# Antibody Fv variants against a bacterial mRNA interferase

Target, a bacterial mRNA interferase: MGVVAKRFDVFLVNLDPTIGSEIQKTRPCVIVSPDEMNRYISTVIIAPMTTRGRIYPTRVICQFQGKDGQIVIDQIRTVDKSRLVKKIGQISQEEQREVLDILAEMFAE

Starting Fv, heavy and light variable domains: VH: EVTLKESGPALVKPTQTLTLTCTFSGFSVELFQLRAGWIRQPPGKALEWLANIRAVGRKYYNPSLKNRLTISKDTSKNQVVLTMTNMDPVDTATYYCARTDSRVLYVWGQGTMVTVSS VL: DIQMTQSPSSLSASVGDRVTITCLASEDIKNWLAWYQQKPGKAPKLLIYAASNLQSGVPSRFSGSGSGTDYTLTISSLQPEDFATYYCQQDRNYPYTFGGGTKVEIK

Structure prediction before any mutation:
């Protein structure tokens, strides 16, 4: 049994895969796609996490591994599962609910 | 730290419209994250949730009062405004605003007493 | 609407006593419950969120427990400053209803 990417897991995600000897960058990202999609599709939808930048209404204030930061819902993107380097945790129940509320409210009429 | 202060009339006549303003202040106020709830408490009675406004602007109202309530925000003034129409003596209460975070009321204002009488 | 029934409506206890306050929800609220303390003449203050998480700065003698429809606030060793009215609130589903409150009087 391999590790499965589940909604609200935090992964290190390789956003700039190397060609030759190029240095890769990885960043923490929250899986926001539902597990039904995560199980059957080769891609997942992620929201990046950052300790930098301005606080916008579409961003979730979070604490992860002792650091204050934000989940950047306005920058969700689809990535191939091969870009998922390592699971490093999961966001809190309060953060999970806020992520879902922001997603729903961003797209509500 | 963020603080909230309610302002508005202390006395309102029956049938009039109440307008209450919640002003956010503090060293670390995040201008784009104005989000608040309004709660009232009649003298000696329980708390009653009235309305919330989310950072993205989504609004939620107590259904028993929905046709009477309007919540809005003015990010240029760090304010959230509650309007309540057709006031009645039973609406006499202390009105609180509170900053929400994931629906939880984390920071409360001091409250403002509103009396509805002739 | 989810109704919150809080009991008792009032109680008297001595300093050092263990005090227990309960909230009953009319349906499963999935631990989305907060507890607030209100001292006379003052605004409420958050104690517990998500049923069991202690808010920063709140003394450890306060704890929350429960699941489903039944929730409990416990003060393990009552102090003189705990004289207050306590409210639960569900935030699972709109509208976000409060319990009727529990007044705690120190003997």
């Amino acid at each position: 049994m391999g590790v499965v990417a589940k909604r609200f897991d935090v992964f290190l995600v390789n956003l700039d895969p190397t060609i030759g000897s190029e240095i890769q960058k990885t960043r923490p990202c929250v899986i926001v796609s539902p597990d039904e999609m995560n199980r059957y599709i080769s891609t997942v939808i992620i929201a990046p996490m950052t300790t930098r930048g301005r606080i916008y209404p579409t961003r979730v204030i979070c604490q992860f591994q002792g650091k204050d930061g934000q989940i950047v819902i306005d920058q969700i993107r689809t990535v191939d599962k091969s870009r998922l380097v390592k699971k490093i945790g999961q966001i809190s129940q309060e953060e999970q609910r806020e992520v879902l509320d922001i997603l729903a409210e961003m797209f509500a009429e | 730290e963020v603080t909230l202060k309610e302002s508005g009339p202390a006395l309102v006549k029956p049938t009039q419209t109440l307008t209450l303003t919640c002003t956010f202040s503090g060293f670390s106020v995040e201008l784009f994250q104005l989000r608040a709830g309004w709660i009232r408490q009649p003298p000696g009675k329980a708390l009653e949730w009235l309305a919330n406004i989310r950072a993205v602007g989504r609004k939620y109202y107590n259904p028993s009062l929905k046709n009477r309530l309007t919540i809005s925000k003015d990010t240029s003034k760090n304010q959230v405004v509650l309007t309540m129409t057709n006031m009645d003596p039973v609406d006499t209460a202390t009105y609180y605003c509170a900053r929400t975070d994931s629906r939880v009321l984390y920071v409360w204002g001091q409250g403002t007493m509103v009396t509805v009488s002739s | 609407d989810i109704q919150m029934t809080q009991s008792p409506s009032s109680l008297s206890a001595s300093v050092g006593d263990r005090v227990t306050i309960t909230c009953l929800a009319s349906e499963d609220i999935k631990n989305w419950l907060a507890w607030y303390q209100q001292k006379p003449g003052k605004a409420p203050k958050l104690l517990i969120y998500a049923a069991s998480n202690l808010q920063s700065g709140v003394p450890s003698r306060f704890s929350g427990s429960g699941s489903g429809t039944d929730y409990t606030l416990t003060i393990s060793s009552l102090q003189p400053e705990d004289f207050a009215t306590y409210y639960c609130q569900q935030d699972r589903n709109y509208p976000y209803t409060f319990g009727g409150g529990t007044k705690v009087e120190i003997k």

The site centres on a helical stretch of the target from Gln93 to Met106. It is strongly acidic, with Glu94, Glu95, Glu98, Asp101 and Glu105 surrounding the basic Arg97. Beside it lie a loop, Ile55 to Thr58, and the strand residues Val60 and Ile61. The heavy chain faces both loop and helix, while the light chain covers the end around Gln93, Glu94 and Arg97.

All structures here are modelled, and all effects on binding are computed from them rather than measured. Antibody residues are labelled heavy or light and numbered sequentially along each chain. Each variant is built on and compared with the template, the best design up to that point.

## Light Arg92Tyr

Light Arg92Tyr leaves predicted affinity about the same, and the starting design remains the template. Both side chains only graze target Arg97, which suggests that this CDR-L3 position is too peripheral for its charge to matter much.

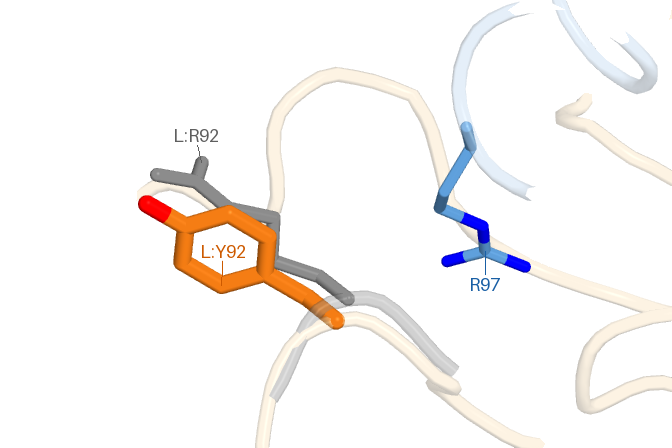
Light Arg92Tyr, with the old side chain in gray, the new one in orange and target Arg97 in blue. These views use one predicted model apiece and draw its polar contacts as dashes; the description keeps to bonds found in a majority of the models.

## Heavy Gln33Ile

Heavy Gln33Ile underperforms the template by a wide margin in silico. The CDR-H1 glutamine makes only glancing contact with target Ile55 and Tyr56, yet the isoleucine variant cannot be placed reliably on the target. Such light contacts do not explain so large a loss.

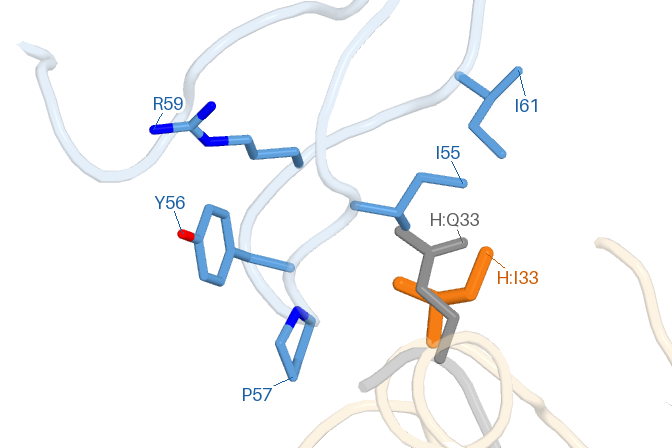
Heavy Gln33Ile beside target Ile55, Tyr56, Pro57, Arg59 and Ile61.

## Heavy Arg35Pro

Heavy Arg35Pro is expected to reduce affinity sharply. The CDR-H1 arginine forms a salt bridge with target Glu98, and with proline no dependable binding mode emerges. Proline removes a backbone hydrogen-bond donor as well as the charge, so local distortion may matter more than the missing bridge.

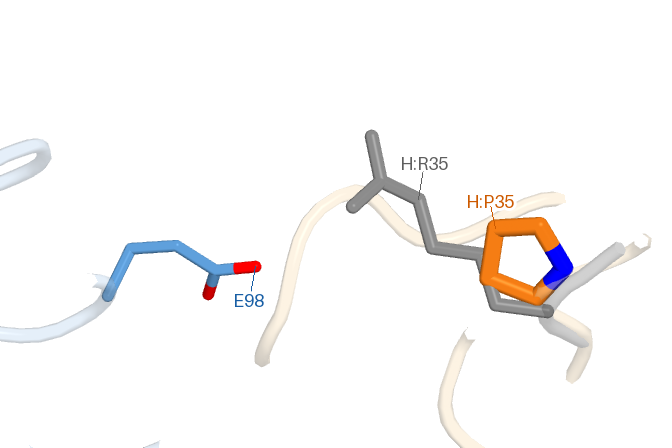
Heavy Arg35Pro laid onto the template's pose, near target Glu98.

## Heavy Ser102Lys

Heavy Ser102Lys outperforms the template in silico and is carried forward. The CDR-H3 serine hydrogen-bonds to target Arg97 through its side chain and backbone. Lysine keeps the backbone bond, lies against target Glu94, Glu95 and Glu98, and hydrogen-bonds to the backbone of target Ile61. Its reach and positive charge plausibly suit this acidic patch.

Elsewhere, light Ala50 comes to rest against target Glu94. The variant advances despite losing the salt bridges from heavy Arg35 to target Glu98 and from heavy Arg54 to target Asp101.

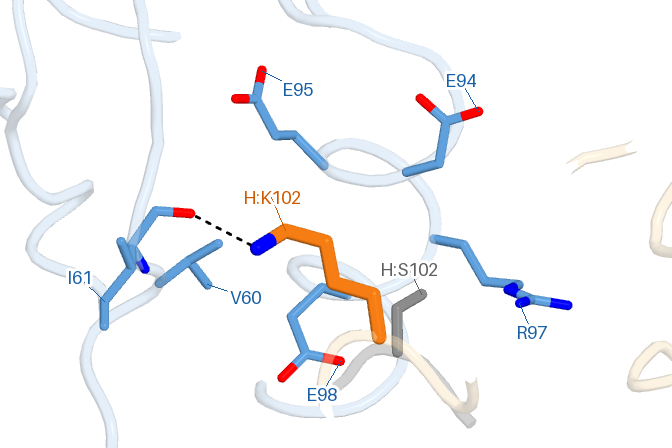
Heavy Ser102Lys among target Val60, Ile61, Glu94, Glu95, Arg97 and Glu98.

## Light Trp32Asn

A large reduction in affinity is expected from light Trp32Asn. The CDR-L1 tryptophan spreads across target Gln93, Glu94 and Arg97, whereas the asparagine variant yields no trustworthy complex. A small amide probably cannot replace the ring's broad packing surface.

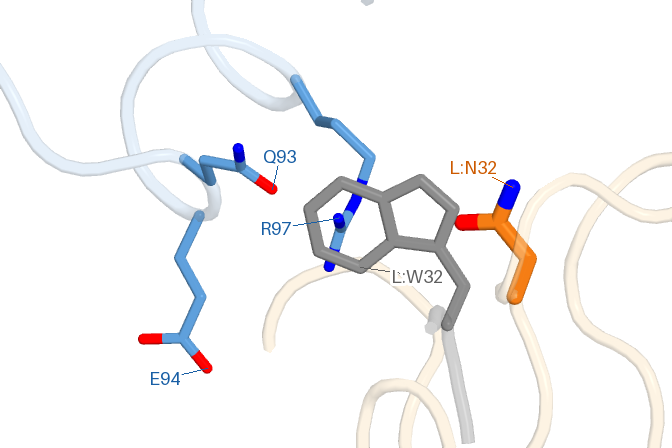
Light Trp32Asn with target Gln93, Glu94 and Arg97.

## Heavy Val56Leu

Heavy Val56Leu performs about level with the template in silico and is not adopted here. The CDR-H2 valine sits against target Pro57, Thr58 and Glu105. Leucine keeps those contacts and reaches target Ile102, but heavy Tyr60 loses its hydrogen bond to target Glu105. The gain and loss may cancel.

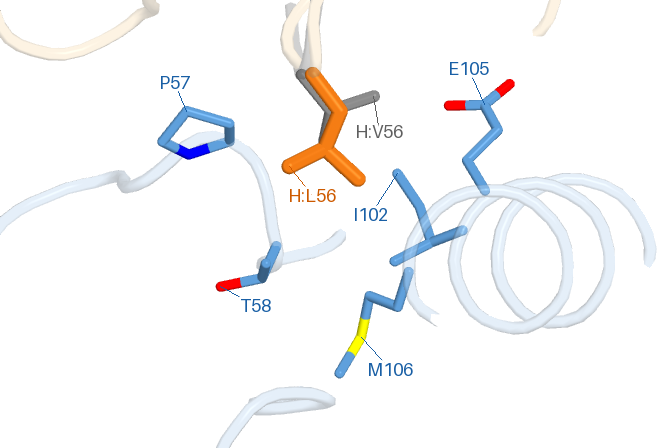
Heavy Val56Leu with target Pro57, Thr58, Ile102, Glu105 and Met106.

## Light Tyr49Gln/Ala50Tyr

The light Tyr49Gln/Ala50Tyr variant underperforms severely in silico. In the template, light Tyr49 in the framework and light Ala50 in CDR-L2 both touch target Glu94. After mutation, the placement of the Fv is uncertain. Losing the ring at 49 or crowding position 50 could be responsible, and the variant does not separate them.

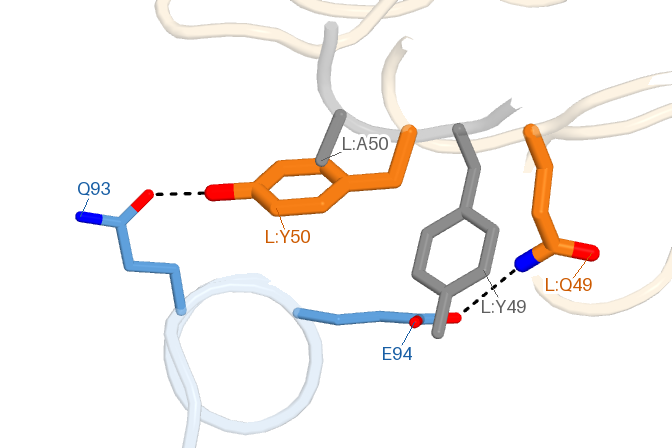
Light Tyr49Gln/Ala50Tyr beside target Gln93 and Glu94.

## Heavy Phe32Gly/Tyr106Arg

Heavy Phe32Gly/Tyr106Arg is expected to enhance affinity, and both mutations enter the template. Neither original aromatic residue contacts the target consistently. Heavy Gly32 now brushes target Ile55 and Pro57, and heavy Arg106 in CDR-H3 forms a salt bridge with target Glu94.

A close approach of like charges between heavy Asp101 and target Glu98 disappears, as do the contacts of light Ala50 and light Asn53 with target Glu94. The new bridge is a plausible contributor, but neither mutation is tested alone.

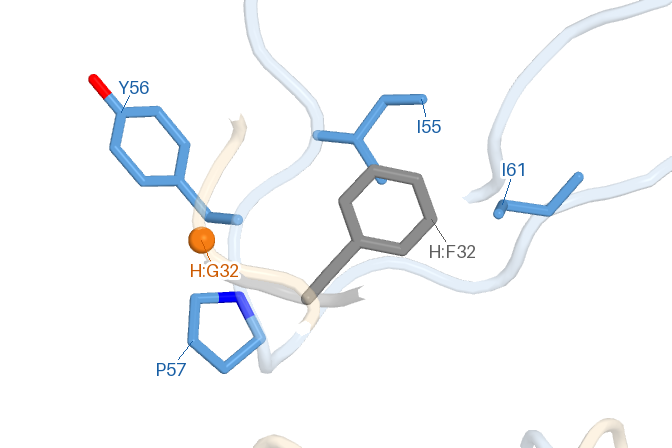
Heavy Phe32Gly near target Ile55, Tyr56, Pro57 and Ile61.

## Heavy Arg54Asn

With heavy Arg54Asn, the design greatly underperforms in silico. The CDR-H2 arginine forms salt bridges with target Glu98 and Glu105 and also lies against the latter. The variant has no reliable docked arrangement, probably because a short, neutral side chain cannot engage these separated acids.

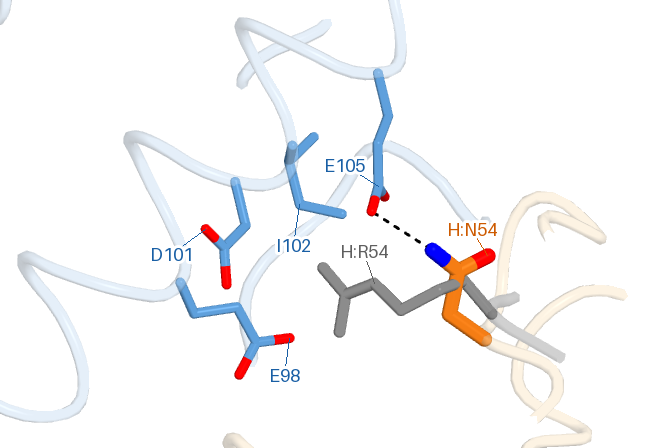
Heavy Arg54Asn facing target Glu98, Asp101, Ile102 and Glu105.

## Heavy Leu31Ile/Arg103Asp

Heavy Leu31Ile/Arg103Asp is expected to reduce affinity greatly. In the template, heavy Leu31 touches target Ile55, while heavy Arg103 lies along target Arg97, despite their like charges, and pairs with target Asp101. The variant gives no convincing complex. An acid facing target Asp101 is a likely cause, although this pair cannot show each mutation's share.

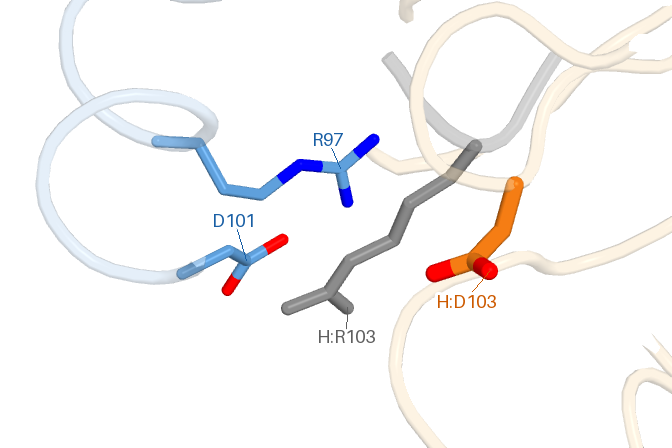
Heavy Arg103Asp laid onto the template's pose, with target Arg97 and Asp101.

## Light Asp91Tyr

Light Asp91Tyr underperforms the template in silico. The CDR-L3 aspartate holds target Arg97 through a salt bridge and a backbone hydrogen bond, and tyrosine retains only the latter. Light Arg92 gains a backbone bond to target Arg97, but heavy Lys102 loses its own, and heavy Arg106 loses its bridge to target Glu94. Removing the charge appears to unsettle neighbouring contacts too.

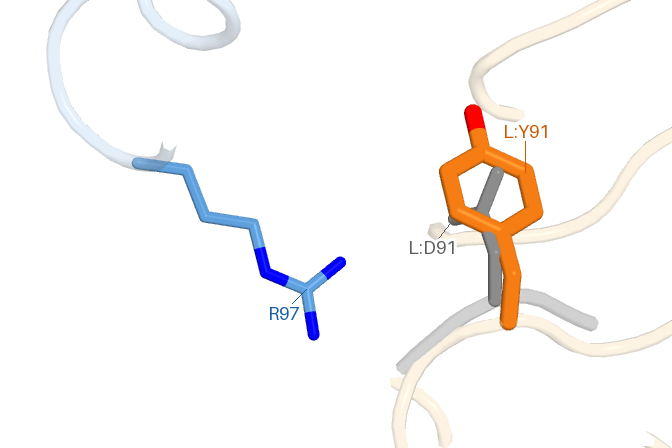
Light Asp91Tyr beside target Arg97.

## Heavy Val56Leu with Gly32 and Arg106 present

On the current template, heavy Val56Leu outperforms valine in silico and is kept. Leucine preserves the contacts with target Pro57, Thr58 and Glu105, and this time adds target Met106 rather than Ile102. Hydrogen bonds are lost from heavy Tyr60 to target Glu105 and from heavy Gln33 to the backbone of target Arg59.

Hydrophobic contact with the methionine may outweigh those losses. Since the same mutation is neutral on the earlier template, its benefit seems to depend on context.

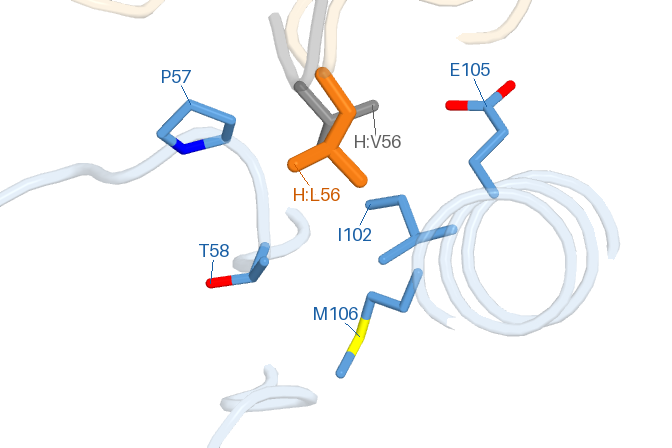
Heavy Val56Leu among target Pro57, Thr58, Ile102, Glu105 and Met106.

## Heavy Arg54Asn with Leu56 present

Heavy Arg54Asn is again expected to reduce affinity steeply. Here the arginine forms salt bridges with target Glu98, Asp101 and Glu105, while asparagine offers only a hydrogen bond to Glu105. Heavy Tyr60 regains its bond to that glutamate, and heavy Leu56 loses contact with target Thr58. Neutral hydrogen bonds seem a poor substitute for charge pairing here.

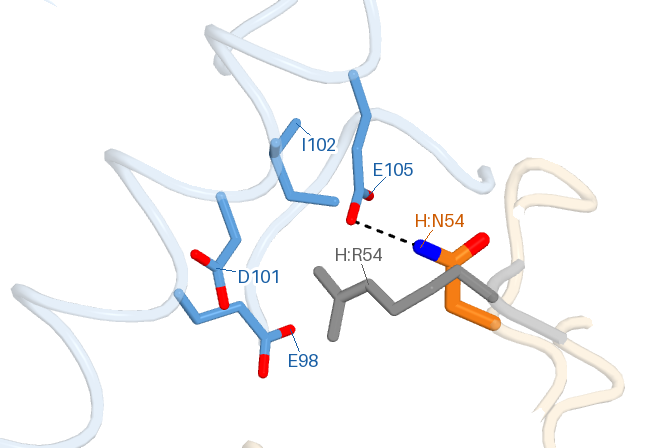
Heavy Arg54Asn with target Glu98, Asp101, Ile102 and Glu105.

## Heavy Arg103Asp

On its own, heavy Arg103Asp underperforms drastically in silico. The CDR-H3 arginine pairs with target Asp101 and rests against target Arg97, and with aspartate the binding mode is unresolved. This charge reversal is therefore enough for a large predicted loss, plausibly through repulsion from target Asp101. The effect of heavy Leu31Ile alone remains unknown.

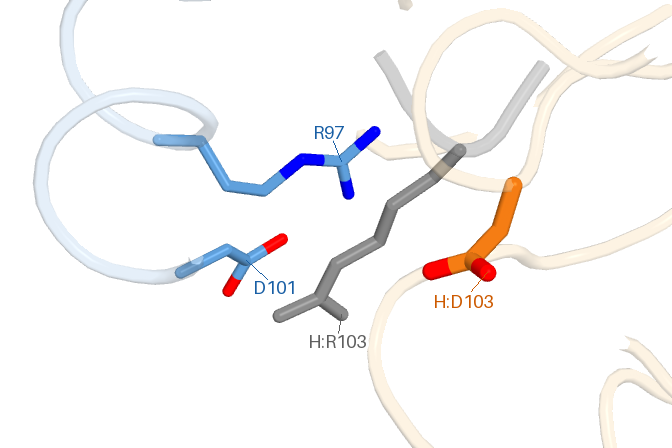
Heavy Arg103Asp superimposed on the template's pose, near target Arg97 and Asp101.

## Light Trp32Gln/Tyr49Asn

Much reduced affinity is expected for light Trp32Gln/Tyr49Asn. Light Gln32 touches and hydrogen-bonds to target Arg97 but lacks the tryptophan's contact with target Gln93 and Glu94. Light Asn49 trades the tyrosine's packing against target Glu94 for a hydrogen bond.

Target Arg97 also loses its bonds with light Asp91 and the backbone of heavy Lys102, although heavy Tyr60 regains its bond to target Glu105. The result suggests that polar contacts do not make up for aromatic packing, without assigning the loss to either position.

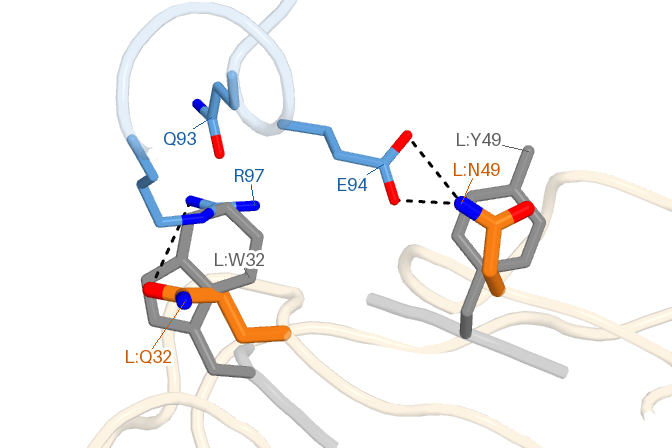
Light Trp32Gln/Tyr49Asn with target Gln93, Glu94 and Arg97.

## Heavy Val104Thr

Heavy Val104Thr is expected to leave affinity essentially unchanged, so the template keeps valine. That CDR-H3 valine has no persistent target contact, whereas threonine hydrogen-bonds to target Glu94. The new bond may do little more than replace one with water.

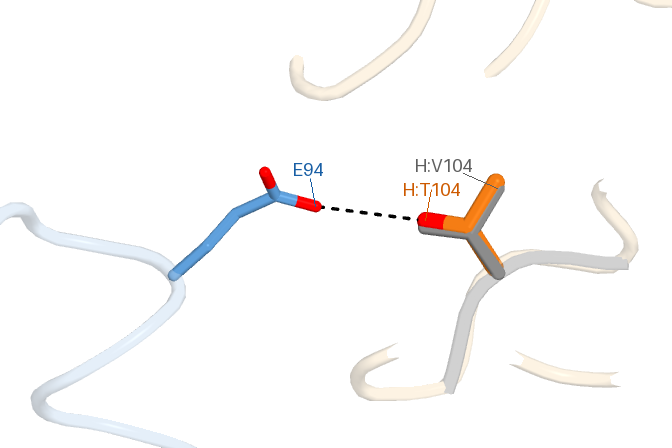
Heavy Val104Thr near target Glu94.

## Light Asp91Thr

Light Asp91Thr underperforms by a large margin in silico. Threonine keeps neither the aspartate's salt bridge nor its backbone bond to target Arg97, and makes no lasting contact of its own. Heavy Lys102 loses its backbone bond to target Arg97 and its packing against target Glu98, while light Arg92 now sits close to the like-charged Arg97. This wider disruption may explain why threonine costs more than tyrosine does on the earlier template.

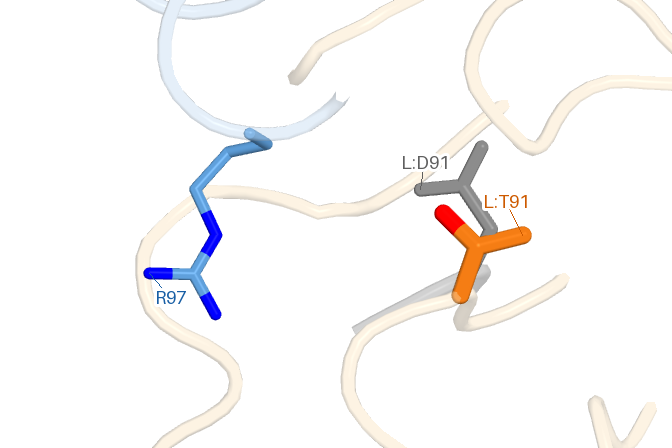
Light Asp91Thr beside target Arg97.

## Heavy Phe32Gly/Val56Leu/Ser102Lys/Tyr106Arg

The best design of the series carries heavy Phe32Gly/Val56Leu/Ser102Lys/Tyr106Arg with an unchanged light chain. It far outperforms the starting Fv in silico, and its interface is predicted with confidence.

Its sequence: VH: EVTLKESGPALVKPTQTLTLTCTFSGFSVELGQLRAGWIRQPPGKALEWLANIRALGRKYYNPSLKNRLTISKDTSKNQVVLTMTNMDPVDTATYYCARTDKRVLRVWGQGTMVTVSS VL: DIQMTQSPSSLSASVGDRVTITCLASEDIKNWLAWYQQKPGKAPKLLIYAASNLQSGVPSRFSGSGSGTDYTLTISSLQPEDFATYYCQQDRNYPYTFGGGTKVEIK

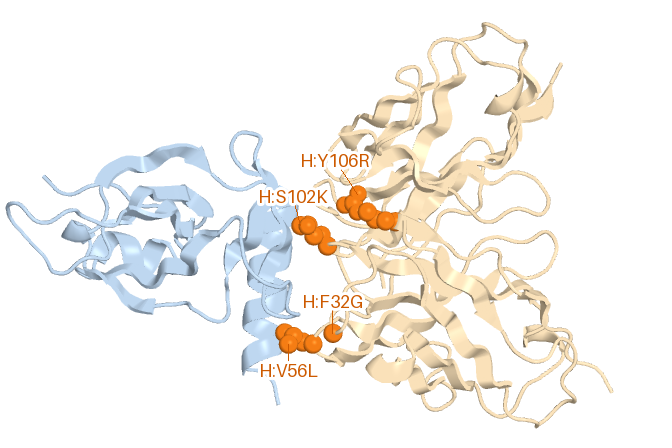
The whole final complex, with the target in pale blue, the Fv in pale orange and the side chains that differ from the start as orange spheres.

## What this target wants from a binder

The predictions favor long, positive side chains along the acidic helix. Heavy Arg54 engages target Glu98, Asp101 and Glu105, heavy Arg103 pairs with target Asp101, and heavy Lys102 runs past the glutamates to the backbone of target Ile61. Heavy Arg106 at target Glu94 fits this pattern, though it is supported only together with heavy Gly32. Target Arg97 calls for the opposite charge, supplied by light Asp91.

Around these charges, the models favor packing: tryptophan at light 32, probably tyrosine at light 49, and leucine at heavy 56 in the final context. They also prefer glutamine to isoleucine at heavy 33, which in the final design lies against target Ile55 and Tyr56 and hydrogen-bonds to the latter's backbone.

The predictions argue against a short, neutral residue at heavy 54, an acid at heavy 103, proline at heavy 35, removal of the acid at light 91, and amides in place of the light-chain aromatics at the interface. An added hydrogen bond at the margin, as at heavy 104, brings no clear predicted gain.